Side-chain preferences of a minibinder against a Knr4/Smi1-like domain

A tryptophan on a loop, with an isoleucine beside it, is the most distinctive residue of the site considered here. The target is a Knr4/Smi1-like domain-containing protein from Burkholderiales, possibly represented by a single domain, and the binder is a helical minibinder of 90 residues. All structures and outcomes are computed, and none has been confirmed by experiment.

Target sequence: MQLAVRDIADRLLEHRRAGWIGSRPLFKQYAQASGPELAEVESRLGISLPASLVSWLATVGFGDIDEDLSFRAEWFSVVEQGELKSAVLFAQDTLGNFYGYLPVNERIVFFSRSEPGYAFLAQNFREFLEELERRDWRVMNWVESIQLRPYRWAA

Starting binder sequence: MSKFKALRKIVKIFKRKMKRILRFYARRLKRYGPDSEELYNEFYEKYKGYEKEFLAAVKKIGYDPPDLSGVLSNIQEKIEDLFEDFLYNQ

This is the structural model for those sequences.
């Protein structure tokens, strides 16, 4: 699992795409995700992050995939209300949607901002990355057509 | 997903407009030299105009502009980097 995530991360770091002028790296790093920084995130959240997510962040750092999907330390937060209470948010996209996981089973959840609702994207973070890579890292193409479930606030 | 598609289209239009004016003013800065304050002011005014249109369009479909991700700030940073590149690679 950890090696598979690292391999995906390494391929992303070598991936290039047509940019505004010439080609550009697909991933733009803002900061390293050092051991102390990840420990600080875990302390603030009061939880341990999944090993696959830690391995990903340790390899690529905090940054953006394709100017669309952003992994930043400040995006890490816990959903406090509703049927997915305790979900841990770890990323945000260009349209302000959130991506998180459920601690109980590690399933990956997409929270739509544009049309309120949610959807499960993958069984865990590794599978999320595998599917995203299969879709050539174009997260907006993936989530645009996904069927949303209404979010129930009564918990 | 009509709101999602509308927002995605608004972002795409803004990105396209920014790329077009960057190419337009980059060519003119190359031709007339990087010291043209008038060309920089023209670019900046067009840039701010398109940014204002973008923010208004986003707000019209029900989004608060501060809710957009940090990826939009990277578009602004990329524009600044490309201007710097044009200035120093002439």
């Amino acid at each position: 699992m950890q090696l598979a995530v690292r391999d995906i991360a390494d391929r992303l770091l070598e991936h290039r795409r047509a940019g505004w002028i010439g080609s550009r790296p697909l991933f733009k790093q803002y900061a390293q995700a050092s051991g102390p920084e990840l420990a600080e995130v875990e302390s603030r959240l009061g939880i341990s992050l999944p090993a696959s997510l830690v391995s990903w962040l340790a390899t690529v750092g905090f940054g953006d995939i394709d100017e669309d999907l952003s992994f930043r330390a400040e995006w890490f937060s816990v959903v406090e209300q509703g049927e997915l209470k305790s979900a841990v948010l770890f990323a945000q996209d260009t349209l302000g949607n959130f991506y998180g996981y459920l601690p109980v089973n590690e399933r990956i959840v997409f929270f739509s901002r544009s049309e309120p609702g949610y959807a499960f994207l993958a069984q865990n973070f590794r599978e999320f990355l595998e599917e995203l890579e299969r879709r050539d890292w174009r997260v907006m193409n993936w989530v645009e057509s996904i069927q949303l479930r209404p979010y129930r606030w009564a918990a | 997903m009509s709101k999602f598609k509308a927002l995605r289209k608004i972002v795409k239009i803004f990105k396209r407009k920014m790329k077009r004016i960057l190419r337009f003013y980059a060519r003119r800065l190359k031709r007339y030299g990087p010291d043209s304050e008038e060309l920089y002011n023209e670019f900046y005014e067009k840039y701010k105009g398109y940014e204002k249109e973008f923010l208004a369009a986003v707000k019209k479909i029900g989004y608060d502009p501060p809710d957009l991700s940090g990826v939009l700030s990277n578009i602004q940073e990329k524009i600044e980097d490309l201007f710097e590149d044009f200035l120093y690679n002439q």

Each step modifies the parent sequence, meaning the best design so far, and is judged against it. The first parent is the starting binder, which cannot be placed reliably on the target.

The first step makes N74D and K78E in helix 3 of the binder and is expected to weaken the complex. Both substitutions add negative charge, but neither parent nor variant has a dependable placement, so contacts cannot explain the result. The parent sequence stays.

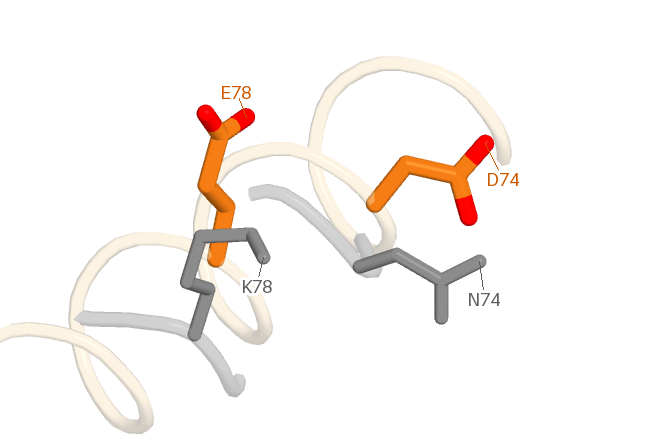
Binder substitutions K78E and N74D, with the old binder laid onto the new pose, old side chains gray and new ones orange; target residues, blue in close-ups, are too distant to be drawn here. Only one of the repeated predictions is pictured each time, with dashes for its possible hydrogen bonds; a bond that most other predictions lack is treated as absent in the text.

If the binder takes on I10L in helix 1 with D67Y and N74T in helix 3, its engagement will likely be enhanced. A defined pose emerges in which Y67 rests against target R113, plausibly because an aromatic ring suits the flat end of an arginine. L10 and T74 make no consistent target contact, although indirect contributions remain possible. All three enter the parent sequence.

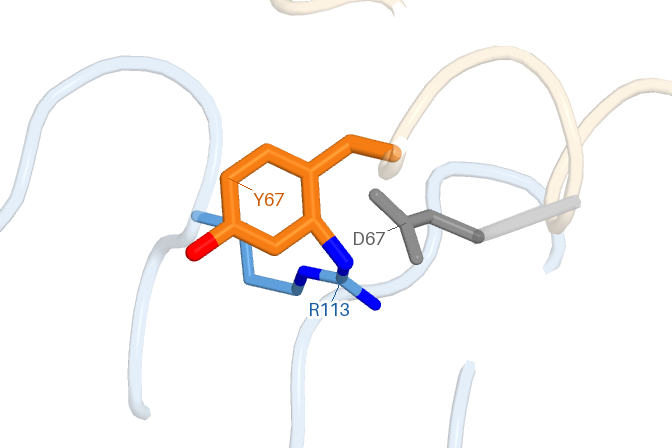
Binder substitution D67Y with target R113.

The next pair, Y63F in a loop and F86E in helix 3, seems to hurt predicted binding and is dropped. In the parent, Y63 touches target S114 and hydrogen-bonds to the backbone of target L95, while F86 lies against target I21. The variant has no settled position. Losing the tyrosine hydroxyl or bringing a charge to the isoleucine could each be responsible.

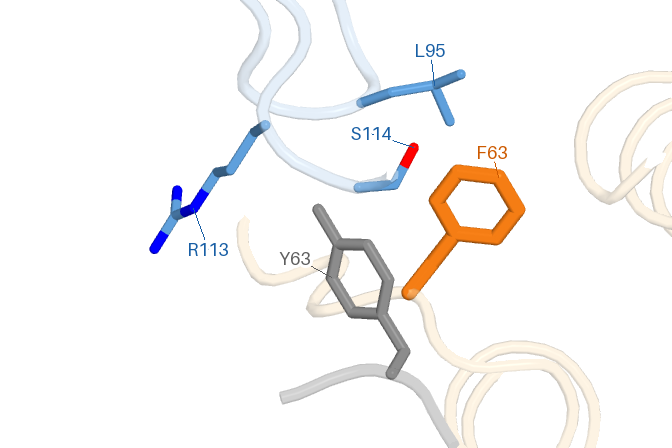
Binder substitution Y63F with target L95, R113 and S114.

With K3V in helix 1 and K78E in helix 3, computed affinity decreases sharply. The parent's K3 makes a backbone hydrogen bond to target E115, and its K78 forms a salt bridge with target D64 while touching target E67. Glutamate may be repelled by the latter two acids, but the variant's placement is too uncertain to tell. Neither substitution is kept.

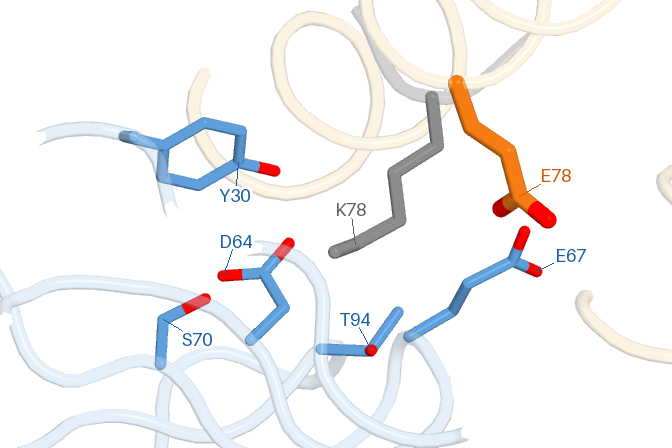
Binder substitution K78E, laid onto the earlier design's pose, with target Y30, D64, E67, S70 and T94.

R23L in helix 1 and S73E in helix 3 are together expected to strengthen the complex greatly. R23 only grazes target W20, whereas L23 settles against target I21, matching one aliphatic side chain with another. S73 has no regular partner, whereas E73 forms a salt bridge with target R72. Either contact may account for the gain, and both substitutions join the parent sequence.

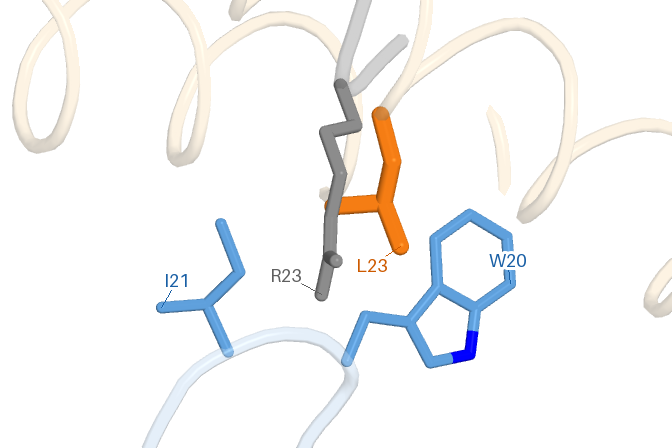
Binder substitution R23L with target W20 and I21.

If helix 1 takes on R8P and K19P, engagement will likely be severely impaired. The parent's R8 lies along target M140, hydrogen-bonds to target N141 and pairs with target E144, while K19 leans on target W20. Proline cannot reproduce these long side chains and tends to break helices, which may be why no reliable pose remains. The pair is discarded.

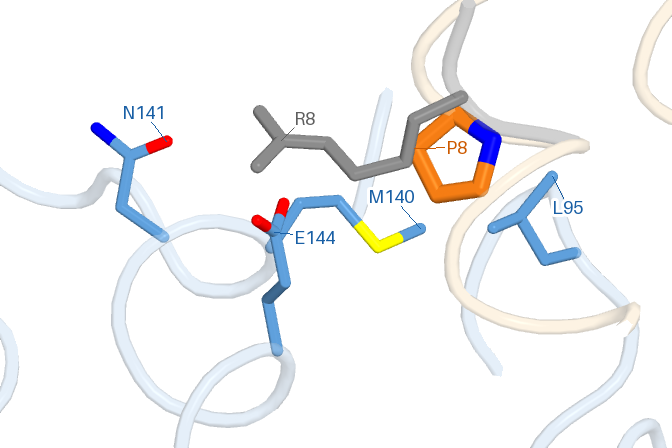
Binder substitution R8P, laid onto the earlier design's pose, with target L95, M140, N141 and E144.

E73D with L82N, both in helix 3, appears to hurt modelled binding badly, and the parent stands. The shorter D73 loses the salt bridge to target R72. Position 82 leaves target I21 to touch target W20 and hydrogen-bond to target E67. Elsewhere, binder I75 loses target W20, while binder D81 gains a salt bridge with target K28. The new polar contacts apparently do not repay the losses.

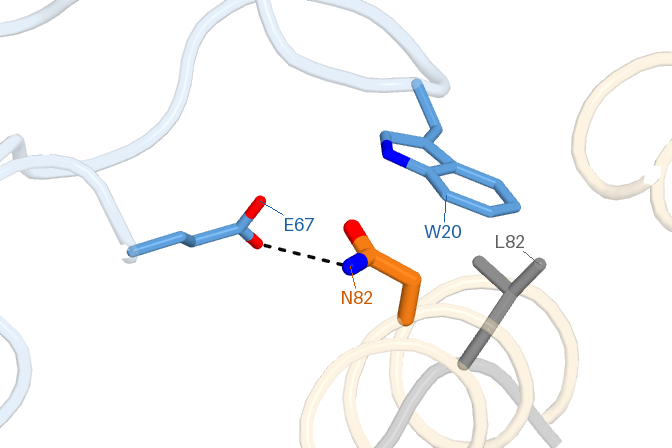
Binder substitution L82N with target W20 and E67, the old binder laid onto the new pose.

The predicted affinity of the variant with L23N in helix 1 and E77S in helix 3 falls steeply. N23 gives up target I21 and merely brushes target W20, S77 loses the salt bridge to target K28, and binder I75 again parts from the tryptophan. Small, neutral polar groups seem to replace neither the nonpolar contact nor the charge pair. Both are set aside.

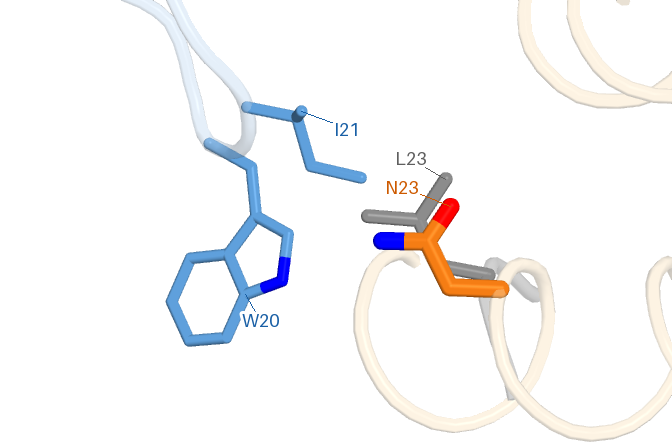
Binder substitution L23N with target W20 and I21, the old binder laid onto the new pose.

G70L and L82R in helix 3 are expected to weaken the complex greatly and are not retained. G70 skims target T94, and L70 only skims target G96 and R113. R82 trades target I21 for a salt bridge with target E67, but approaches target R24, which may repel it. Binder Y63 also loses its hydrogen bond to the backbone of target L95, while binder Y67 gains one.

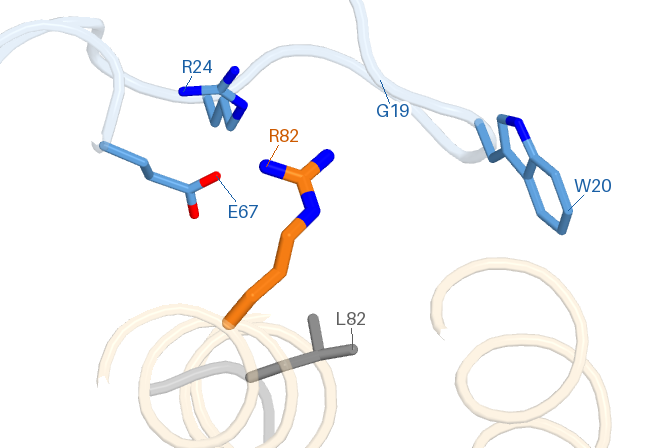
Binder substitution L82R with target G19, W20, R24 and E67, the old binder laid onto the new pose.

Should helix 1 receive F4H and K19F, engagement will likely be much poorer. The parent's F4 nestles among target L95, M140, V143 and E144, a largely nonpolar setting that may disfavor histidine. K19F also replaces a side chain that contacts target W20. The variant cannot be positioned with confidence, so the cause stays open and the parent remains.

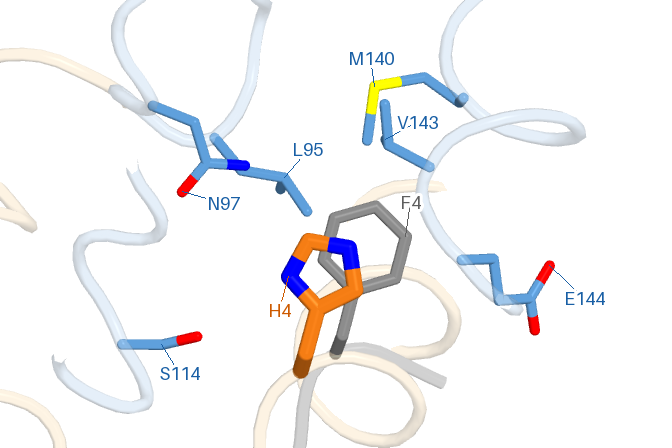
Binder substitution F4H with target L95, N97, S114, M140, V143 and E144.

L7M and K19I, also in helix 1, seem very harmful to predicted binding and are dropped. Both positions keep their target partners, L95 and W20 respectively. Elsewhere, binder L23 replaces L22 against target W20, binder V71 replaces L68 against target L95, and binder E77 takes over target R72 from E73. These exchanges do not readily explain so large a loss.

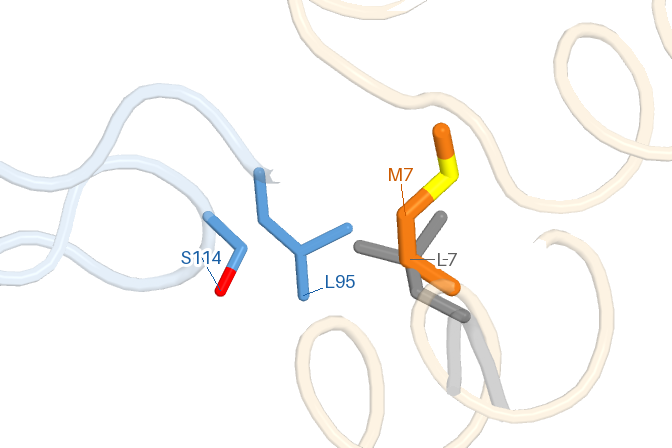
Binder substitution L7M with target L95 and S114.

Computed affinity decreases greatly with R8H in helix 1 plus L68I and K78V in helix 3. Histidine probably lacks the reach and charge that R8 offers target N141 and E144. The parent's L68 contacts target L95, and its K78 now lies on target W20 and pairs with target E67, despite target R24 nearby. Their beta-branched replacements may also suit a helix less well. No dependable pose survives, and none of the three is kept.

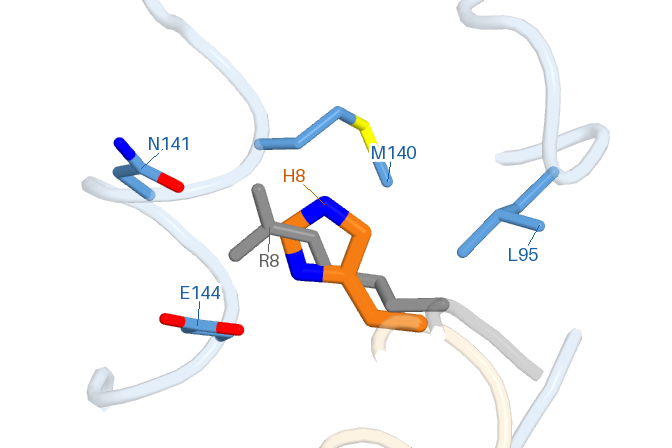
Binder substitution R8H with target L95, M140, N141 and E144.

Combining L7F with R8H in helix 1 is expected to leave the complex far weaker, so the parent is unchanged. The variant's placement is uncertain, though phenylalanine could crowd target L95, where L7 rests. A further loss involving position 8 suggests that the arginine's contacts matter, without isolating them.

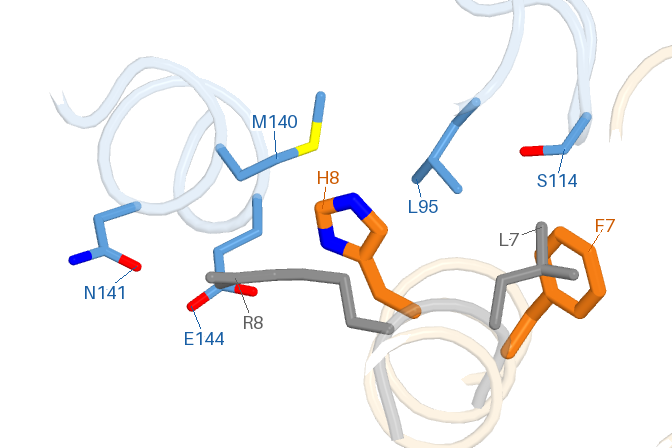
Binder substitutions R8H and L7F with target L95, S114, M140, N141 and E144.

If the binder adopts F4M in helix 1 and L82I in helix 3, its engagement will likely improve. M4 keeps target V143 and E144 and exchanges target L95 and M140 for F110. I82 retains target I21 and adds target W20, although binder M1 loses target L148. Both substitutions preserve nonpolar character while changing shape, which may improve the fit. The variant becomes the parent sequence.

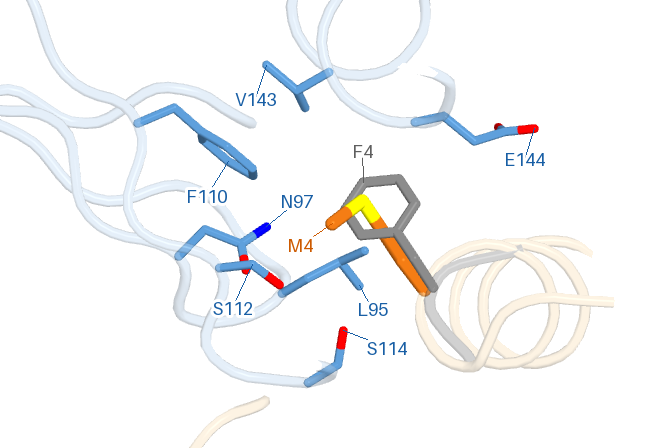
Binder substitution F4M with target L95, N97, F110, S112, S114, V143 and E144.

K19V in helix 1 with V71D in helix 3 appears to damage modelled binding severely and is rejected. The parent's K19 meets target W20 and its V71 meets target T94, whereas the variant finds no clear position. Valine may fit the tryptophan poorly, or aspartate may bring a charge into a sheltered contact.

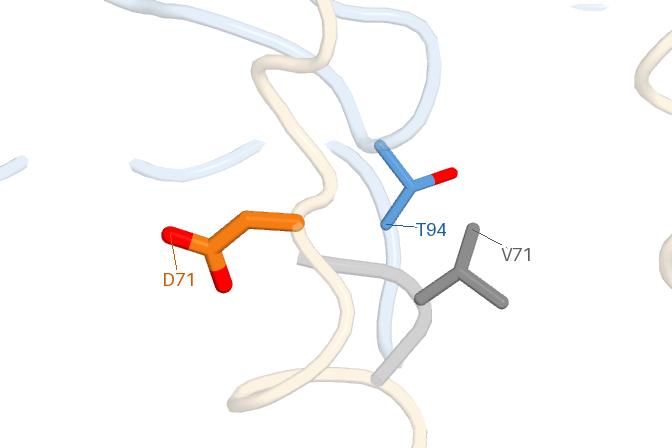
Binder substitution V71D, laid onto the earlier design's pose, with target T94.

With E77D and K78R in helix 3, predicted affinity drops sharply, and the parent is retained. Both charges are conserved, and D77 still pairs with target K28. R78 keeps the contact with target W20, the salt bridge with target E67 and the proximity to target R24, and now also presses against that glutamate. The contacts leave this outcome unexplained.

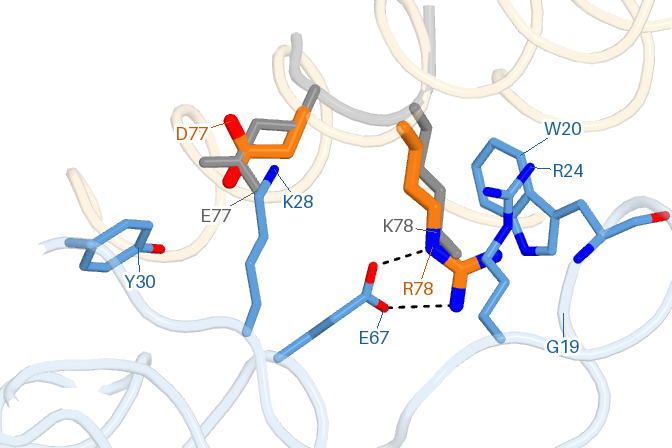
Binder substitutions K78R and E77D with target G19, W20, R24, K28, Y30 and E67.

The best design overall carries F4M, I10L, R23L, D67Y, S73E, N74T and L82I. It has a confidently modelled interface and is predicted to bind far better than the starting binder.

Final binder sequence: MSKMKALRKLVKIFKRKMKRILLFYARRLKRYGPDSEELYNEFYEKYKGYEKEFLAAVKKIGYDPPYLSGVLETIQEKIEDIFEDFLYNQ

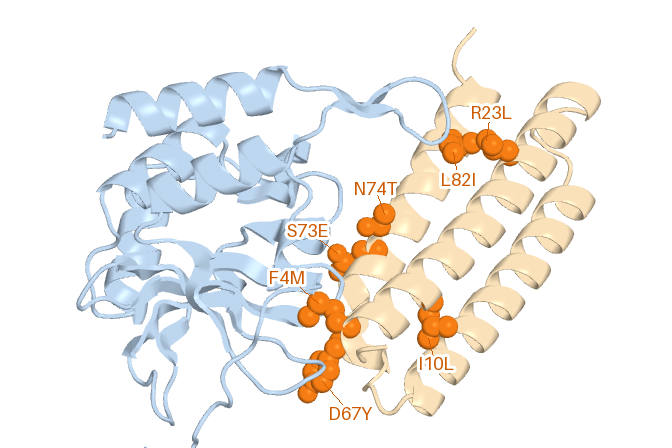
The whole final complex, with the target pale blue, the binder pale orange and the side chains that differ from the start as orange spheres.

Because every step combines substitutions, preferences at single positions remain inferences. The predictions favor nonpolar cover for target W20 and I21, supplied by binder M18, L22, L23, I75, I82 and F86, with the long side chains of K19 and K78 alongside. Near the start of helix 1, they favor a hydrophobic residue at position 4, here methionine against target F110 and V143, and arginine at position 8 facing target M140, N141 and E144. Aliphatic binder residues at 7, 68 and 71 meet target L95 and T94, while tyrosines at 63 and 67 meet target R113, the former also hydrogen-bonding to the target backbone.

Along helix 3, the predictions favor glutamates at 73 and 77 opposite target R72 and K28, and lysine at 78 opposite target E67. They disfavor variants with prolines in helix 1, polar or charged residues at binder positions 4, 23, 71, 82 or 86, or replacements for binder R8 and K19. Even substitutions that conserve charge at the helix 3 salt bridges warrant caution, since each one tried belongs to a variant with much weaker predicted binding.